The target is a ferrous iron transporter FeoA-like domain-containing protein from Myxococcia, possibly a single domain of it, and the binder is an 84-residue minibinder.

Target sequence: MTSPQPASAPPSPPPMPQPETLDRIPRGGLVRVLDIEGSVGGDPIARRLGDLGIREGVAIEVIRRAPLGDPTVFELHGYQLCLRRSESARVRVAIDRAKPART

Starting binder sequence: NNGGVEVEVKMPEPIKDPDMRAMIFTAIGMAAEEVRRKYGKARLRIRVRRVAKGIIRADIRVYLPDKKRPEEHKILFLDEKDNQ

In silico complex, binder last:
């Protein structure tokens, strides 16, 4: 007699390939920075993001998005940072499963 | 002005680029709306200055109607648009 069923673990959605970017994270989302697109090539936008405190391992929360969808205000390091989508789309992130987003 | 939220902005060093000004005032508008939703009536005192190459800092102090001390002090950074 065969065991009838697998554990009720749902199939995870396919692992997100690491293309999740900060611009796609909804309000209240909490993420950690993986890298910044263009940083290897010396892109000025990537450099400015680093100067603004965005670096690998940094935790970022999405605070508020303007009504037209851009720009967005984020929180990191105890301060807020206002970015355009052209900037936040450069930041690759991993969703932080440890805590629910604040509201 | 903003449904009972009054905003005072000071820029000791004027920021003249129209696109940067638009972004700053959009960010200020978002802050004012957040304050209105949270507190209703308030006064915001905001100082905007350049603190490094390409980095603008806004200090946002929120005052409730009957309070002399700020209820909140938020620091907001903005990326200054590259004008090169």
């Amino acid at each position: 007699m065969t065991s009838p069923q697998p554990a009720s673990a749902p199939p995870s959605p396919p692992p997100m390939p690491q293309p999740e970017t900060l611009d796609r994270i909804p309000r209240g989302g909490l993420v950690r920075v993986l890298d910044i697109e263009g940083s290897v090539g010396g892109d000025p936008i990537a450099r400015r993001l680093g100067d603004l405190g965005i670096r690998e391992g940094v935790a970022i929360e999405v605070i508020r998005r303007a009504p037209l969808g851009d720009p967005t205000v984020f929180e990191l390091h105890g301060y807020q940072l206002c970015l355009r989508r052209s900037e936040s789309a450069r930041v690759r992130v991993a969703i932080d499963r440890a805590k629910p987003a604040r509201t | 002005n903003n449904g009972g939220v009054e905003v005072e902005v000071k820029m000791p060093e004027p920021i003249k680029d129209p696109d940067m000004r638009a972004m700053i005032f959009t960010a200020i508008g978002m802050a004012a709306e957040e304050v209105r939703r949270k507190y209703g009536k308030a006064r915001l005192r905001i100082r905007v200055r350049r603190v490094a190459k390409g980095i603008i800092r806004a200090d946002i102090r929120v005052y409730l109607p009957d309070k002399k001390r700020p209820e909140e002090h938020k620091i907001l950074f903005l990326d200054e648009k590259d004008n090169q």

The target's site includes helical residues Ile45, Arg48, Leu49, Leu52, Glu87 and Arg90, strand residues Arg64, Arg65, Val73 and Tyr79 through Leu83, and loop residues Ala66, Pro71 and Arg84. All structures and binding effects here are model predictions, and experiments could show otherwise. Each candidate is compared with its parent, the best design up to that point. Mutations are always in the binder.

## Candidate 1: Phe77Gln

Phe77, in the binder's fourth strand, lies against target Leu52 and Tyr79 and forms backbone hydrogen bonds with Gln80 and Cys82. The prediction flags Phe77Gln as far looser than the parent. Gln77 keeps the backbone bonds and Tyr79 but loses Leu52. A polar amide is probably a poor substitute for the aromatic ring.

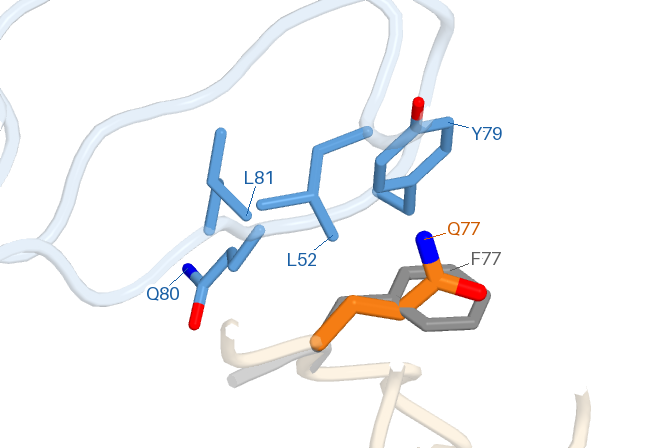
Phe77Gln near target Leu52, Tyr79, Gln80 and Leu81, with the old side chain gray, the new one orange and target residues blue. Only one of the repeated predictions is pictured each time, with dashes for its possible hydrogen bonds; the discussion ignores those that don't recur across predictions.

## Candidate 2: Met23Glu, Met30Val, Ile55Trp

In the binder's first helix, Met23 contacts target Cys82, Leu83 and Arg84, and Met30 contacts Ala66. Ile55, in the third strand, touches target Leu52. Under these mutations, predicted binding is probably worse. Glu23 forms a salt bridge with Arg84 but leaves Cys82 and Leu83 and approaches the like charge of Glu87. Val30 adds Arg64, and Trp55 adds Arg48. The binder shifts and loses a backbone bond to target Gln80, which may outweigh the gains.

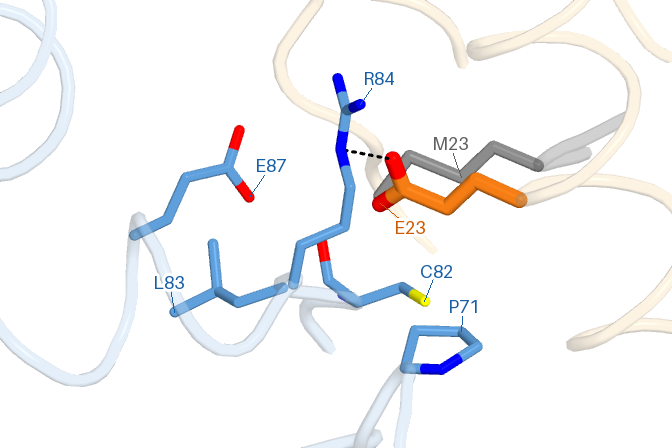
Met23Glu with target Pro71, Cys82, Leu83, Arg84 and Glu87.

## Candidate 3: Met23Tyr, Leu76Tyr, Asp79Glu

Besides Met23, this candidate alters strand residue Leu76, which lies along target Gln80 to Cys82, and loop residue Asp79, which pairs with target Arg48 close to Glu87. With these mutations, the modelled complex seems much more loosely bound. No reliable pose emerges. The tyrosines may crowd the interface, but no single mutation can be blamed.

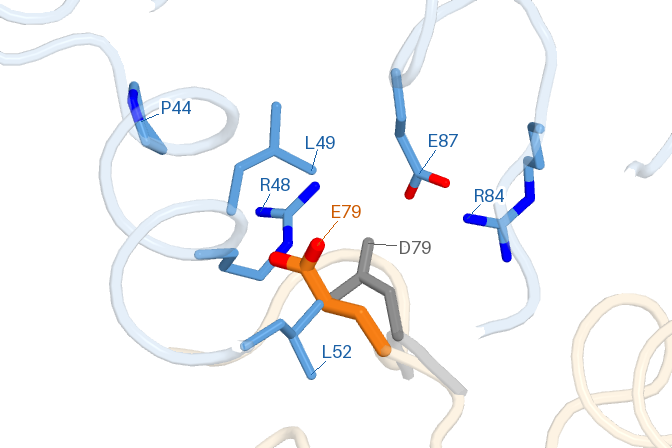
Asp79Glu, overlaid on the parent's pose, near target Arg48, Leu52, Arg84 and Glu87.

## Candidate 4: Glu33Trp, Lys74Met, Phe77Pro

The binder's helical Glu33 forms a salt bridge with target Arg64, Lys74 grazes Gln80, and Phe77 pairs with the target strand. As for this combination, the binder is predicted to bind far worse. Its placement is uncertain. Proline lacks a backbone NH and could disrupt strand pairing, while tryptophan cannot keep the salt bridge.

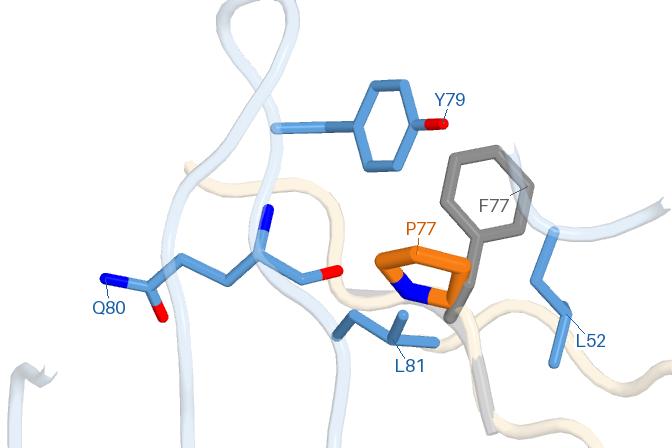
Phe77Pro, overlaid on the parent's pose, near target Leu52, Tyr79, Gln80 and Leu81.

## Candidate 5: Thr26Ile, Glu34Trp, Phe77Ile

On the binder's helix, Thr26 rests on target Pro71 and Glu34 only brushes Arg64, while Phe77 meets Leu52 and Tyr79. The prediction marks this set as much looser than the parent. It yields no dependable pose. Branched isoleucine may not replace a flat ring, although either helix mutation could also be responsible.

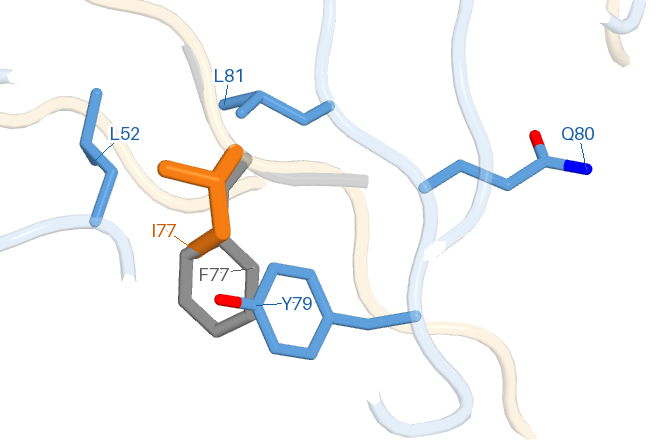
Phe77Ile with target Leu52, Tyr79, Gln80 and Leu81.

## Candidate 6: Met23Gly, Ile75Ala, Asp79Glu

The binder's Met23 covers target Cys82 to Arg84, Ile75 bonds through its backbone to Gln80, and Asp79 pairs with Arg48. Under these mutations, computed binding is far worse. The binder finds no well-defined position. Glycine and alanine remove nonpolar bulk, and glycine tends to destabilize helices, but the individual effects are unresolved.

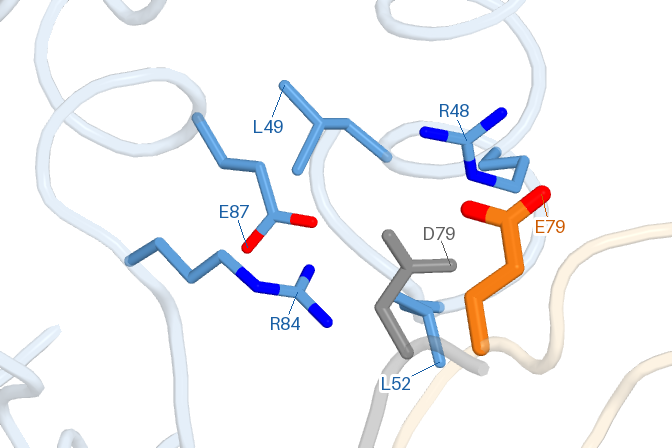
Asp79Glu, superposed on the parent's pose, near target Arg48, Leu49, Leu52, Arg84 and Glu87.

## Candidate 7: Met23Lys

Here binder Met23, against target Cys82, Leu83 and Arg84, changes alone. With Met23Lys, the predicted complex seems more loosely bound. Lys23 keeps those contacts and adds Pro71, a hydrogen bond to the Cys82 backbone and a salt bridge with Glu87. Its charge, however, sits near Arg84. Repulsion and the cost of shielding a charge from water may exceed the benefit.

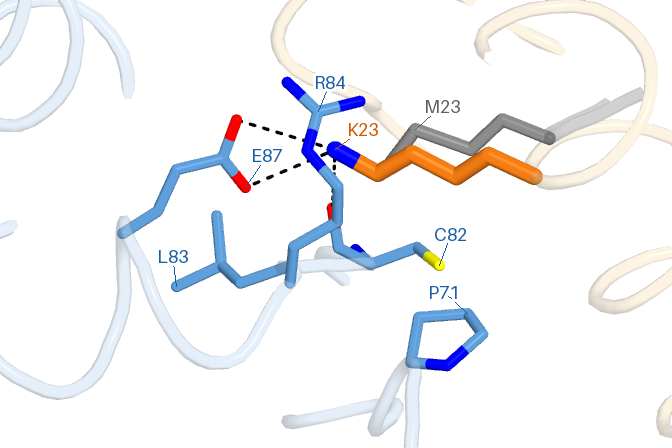
Met23Lys with target Pro71, Cys82, Leu83, Arg84 and Glu87.

## Candidate 8: Asn2Phe, Leu76Ile, Leu78Phe

The binder's loop residue Asn2 has no persistent target contact. In the fourth strand, Leu76 lies along target Gln80 to Cys82, and Leu78 touches Cys82. As for these mutations, the binder is expected to bind better, and this candidate becomes the parent. Ile76 contacts Tyr79 and Leu81 and forms backbone bonds with Gln80 and Cys82. Phe78 reaches Arg48, Leu52 and Glu87 on the target's helices, while Phe2 makes no lasting contact. The strand mutations plausibly improve pairing and packing, though neither is tested alone.

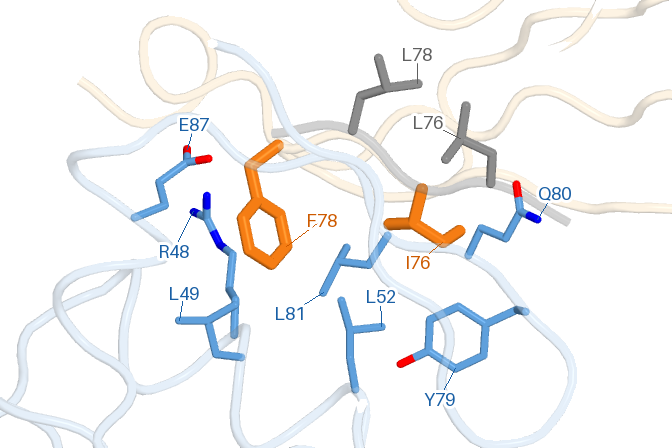
Leu76Ile and Leu78Phe, with the old binder overlaid on the new pose, near target Arg48, Leu52, Tyr79, Leu81 and Glu87.

## Candidate 9: Ala31Phe

Ala31, in the binder's helix, makes only marginal contact with target Arg64. The prediction flags Ala31Phe as tighter than the parent, so it is carried forward. Phe31 also merely grazes Arg64, and the contacts do not explain the gain.

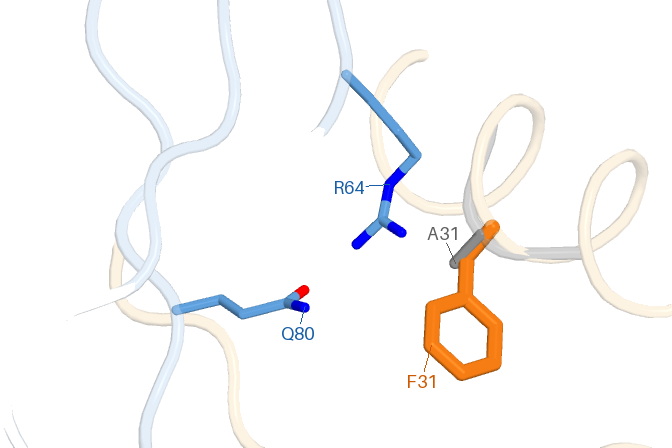
Ala31Phe with target Arg64 and Gln80.

## Candidate 10: Asp19Glu

The binder's helical Asp19 has a hydrogen bond to target Arg84 involving the backbone. Under Asp19Glu, predicted binding is essentially unaffected, and the parent stays. The longer Glu19 forms a salt bridge with Arg84 instead, apparently trading one polar interaction for another of similar value.

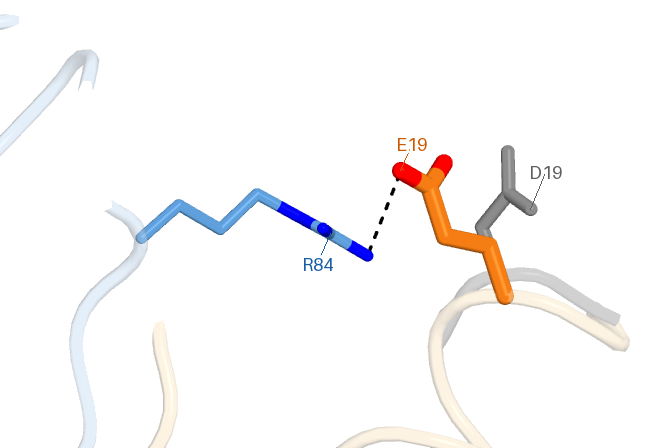
Asp19Glu with target Arg84.

## Candidate 11: Lys81Arg

Lys81, in a binder loop, scarcely reaches target Arg48. With Lys81Arg, the modelled complex seems just as tightly bound, and the mutation is not kept. Arg81 brushes Ile45 and Arg48. Keeping the same charge at the interface's edge probably changes little.

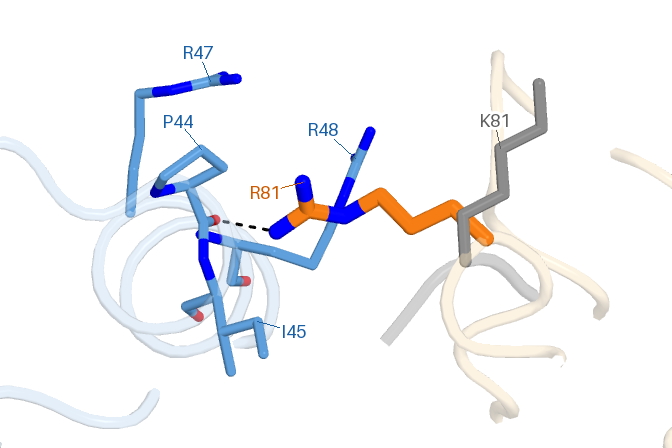
Lys81Arg with target Pro44, Ile45, Arg47 and Arg48.

## Candidate 12: Phe77Glu

In the current parent, binder Phe77 contacts target Tyr79 and keeps its backbone bonds to Gln80 and Cys82. As for Phe77Glu, the binder ends up with far worse predicted binding. Glu77 retains all these contacts, so they do not account for the loss. As with glutamine, the likely problem is a polar group replacing a large nonpolar ring.

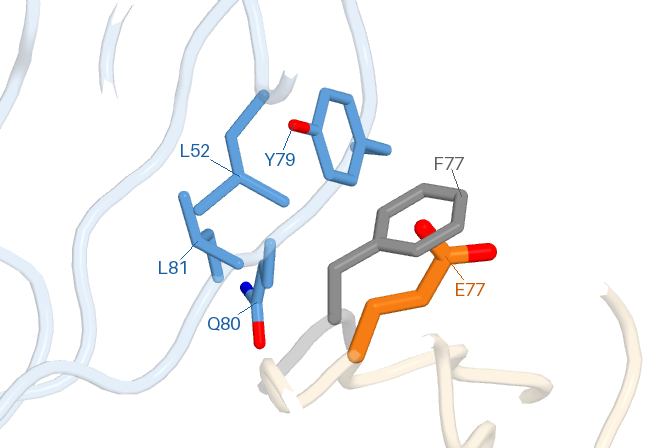
Phe77Glu with target Leu52, Tyr79, Gln80 and Leu81.

## Candidate 13: Thr26Asp, Phe77Arg, Asp79Ala

The binder's Thr26 touches target Pro71, Phe77 touches Tyr79, and Asp79 lies against Leu52 and pairs with Arg48. The prediction marks this combination as far looser than the parent. Asp26 still meets Pro71, and Ala79 gives up the salt bridge. Arg77 keeps the backbone bonds and even reaches Leu52. The result fits a need for phenylalanine at 77, without isolating it.

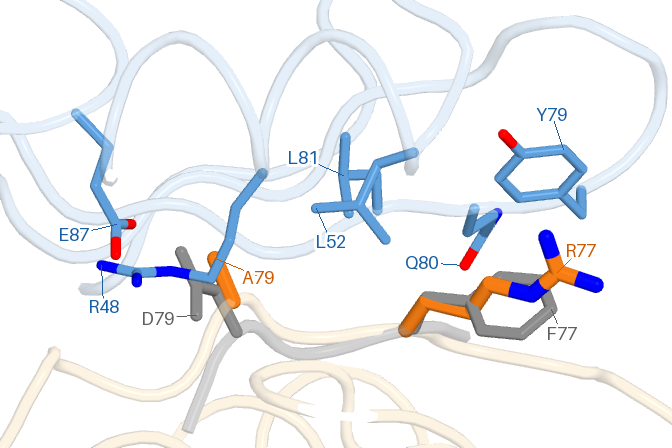
Phe77Arg and Asp79Ala with target Arg48, Leu52, Tyr79, Gln80, Leu81 and Glu87.

## Candidate 14: Asp79Met

Binder Asp79 contacts target Arg48 and Leu52, and its salt bridge with Arg48 holds it near the negative Glu87. Under Asp79Met, predicted binding is better, making this the new parent. The pose shifts, and Met79 lies against Arg84. Binder Phe31 settles onto target Arg64, while Ile55 leaves Leu52 and Ile75 loses its backbone bond to Gln80. Relief of repulsion and the new fit may together outweigh the lost salt bridge.

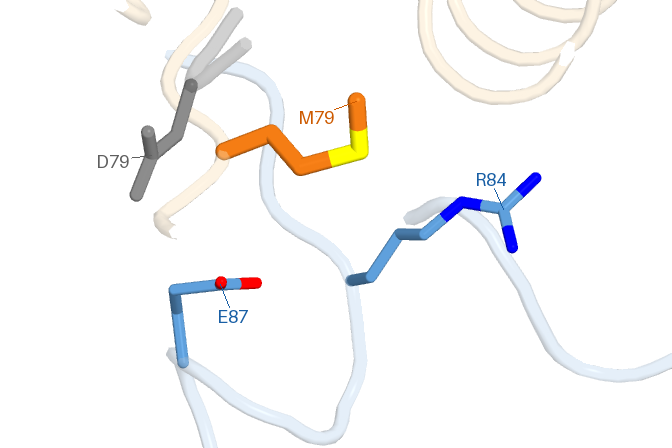
Asp79Met, with the old binder overlaid on the new pose, near target Arg84 and Glu87.

## Candidate 15: Glu34His, Ala52Val, Phe77Leu

Binder Glu34 now forms a salt bridge with target Arg64, Ala52 in the second strand grazes Arg48, and Phe77 rests on Cys82. With these mutations, the computed complex seems much more loosely bound. His34 touches Arg64 without the charge pair, and binder Phe31 loses that contact. Val52 has no stable partner, and Leu77 still meets Cys82. The missing salt bridge and the missing ring are both plausible causes.

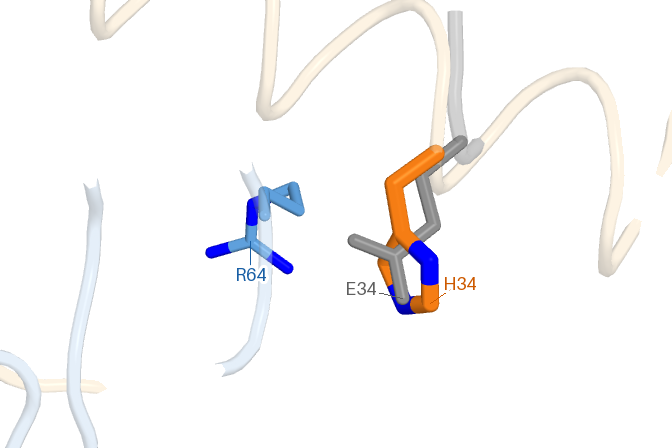
Glu34His with target Arg64.

## Candidate 16: Glu80Arg

The binder's loop residue Glu80 contacts target Ile45, has a backbone hydrogen bond with Glu87 and forms a salt bridge with Arg90. As for Glu80Arg, the binder is predicted to bind worse. Arg80 loses these interactions and lies against the like-charged Arg84. Binder Phe78 also loses its backbone bond to Cys82. An acid appears to suit this spot, despite nearby Glu87.

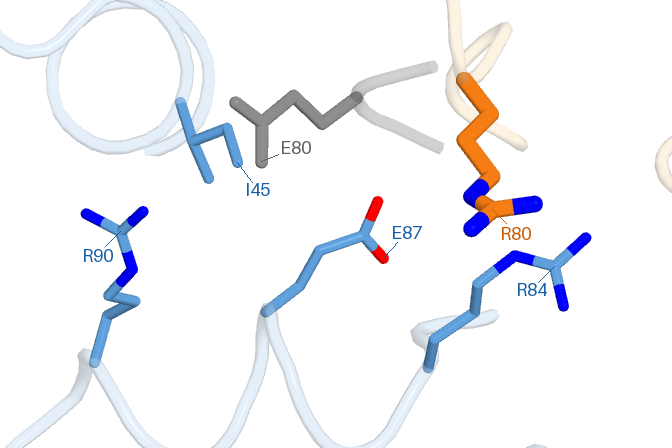
Glu80Arg with target Ile45, Arg84, Glu87 and Arg90.

## Candidate 17: Thr26Tyr, Met30Trp, Phe78Leu

Binder Thr26 touches target Pro71, and Met30 spans Arg64 to Ala66. Phe78 sits among target Ile45, Arg48, Leu49, Leu52, Leu83 and Glu87. The prediction flags this set as looser than the parent. Tyr26 adds Ala66, and Trp30 trades Arg65 and Ala66 for Ile63 and Val73. Leu78 loses Leu52, Glu87 and the backbone bond to Cys82, and binder Glu80 parts from Arg90. Leucine may underfill the pocket, although the bulkier helix could contribute.

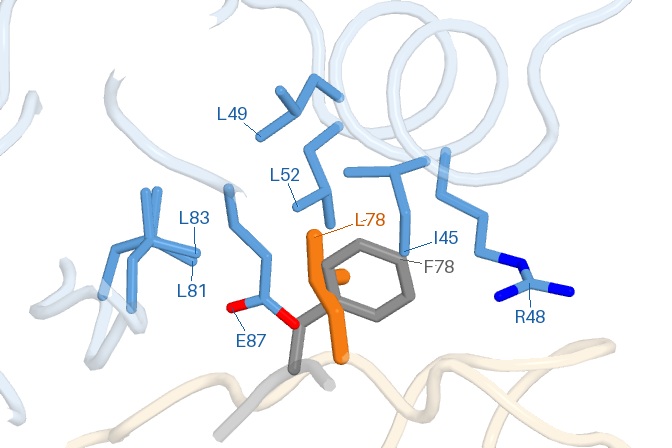
Phe78Leu with target Ile45, Arg48, Leu49, Leu52, Leu83 and Glu87.

## Candidate 18: Ala27Trp

Ala27, in the binder's helix, lightly touches target Val73 and Cys82. Under Ala27Trp, modelled binding is worse. Trp27 only brushes Val73, while binder Met30, Phe31 and Phe78 lose contact with target Arg65, Arg64 and Ile45, respectively. The large ring probably disturbs its neighbors without adding useful packing.

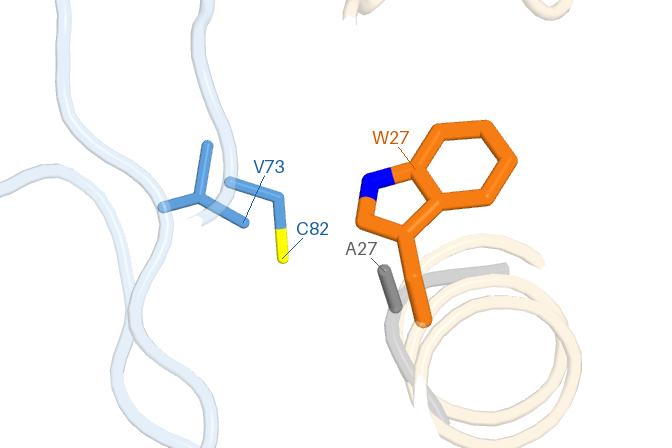
Ala27Trp with target Val73 and Cys82.

## Final design and target preferences

Candidate 14 is the best overall, carrying Asn2Phe, Ala31Phe, Leu76Ile, Leu78Phe and Asp79Met. It is predicted to bind far better than the starting design, and its interface is modelled with confidence.

Final binder sequence: NFGGVEVEVKMPEPIKDPDMRAMIFTAIGMFAEEVRRKYGKARLRIRVRRVAKGIIRADIRVYLPDKKRPEEHKIIFFMEKDNQ

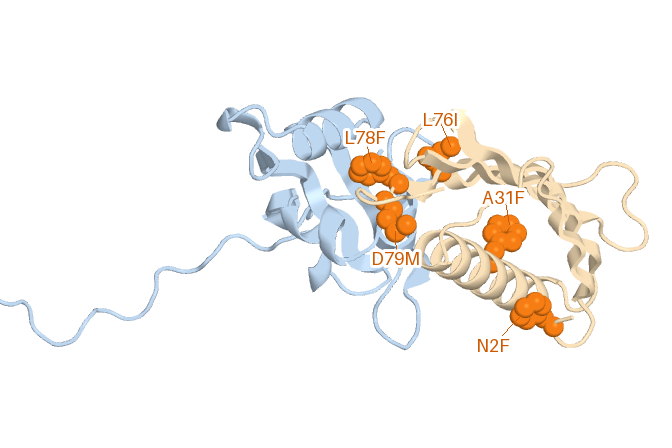
The final complex, with the target pale blue, the binder pale orange and side chains that differ from the start as orange spheres.

The predictions favor a binder strand that pairs with the backbone of target Gln80 and Cys82 and carries large nonpolar side chains. Ile76 lies against target Tyr79 and Leu81, and Phe78 fills the pocket formed by Ile45, Leu49, Leu52 and Leu83. Phe77 appears especially sensitive, since every candidate replacing it has far worse predicted binding, although only glutamine and glutamate are tested alone. In the following loop, methionine is favored over aspartate at 79, and glutamate over arginine at 80, facing target Arg90.

On the binder's helix, the predictions favor uncharged Met23 over target Cys82 to Arg84, a small residue at 27 and phenylalanine at 31. Thr26 on target Pro71, and Met30 and Glu34 at Arg64, complete this face, though none is varied alone. The predictions argue against polar residues at 77, positive charge at 23 or 80, and tryptophan at 27, and they suggest that an extra salt bridge is not by itself a gain.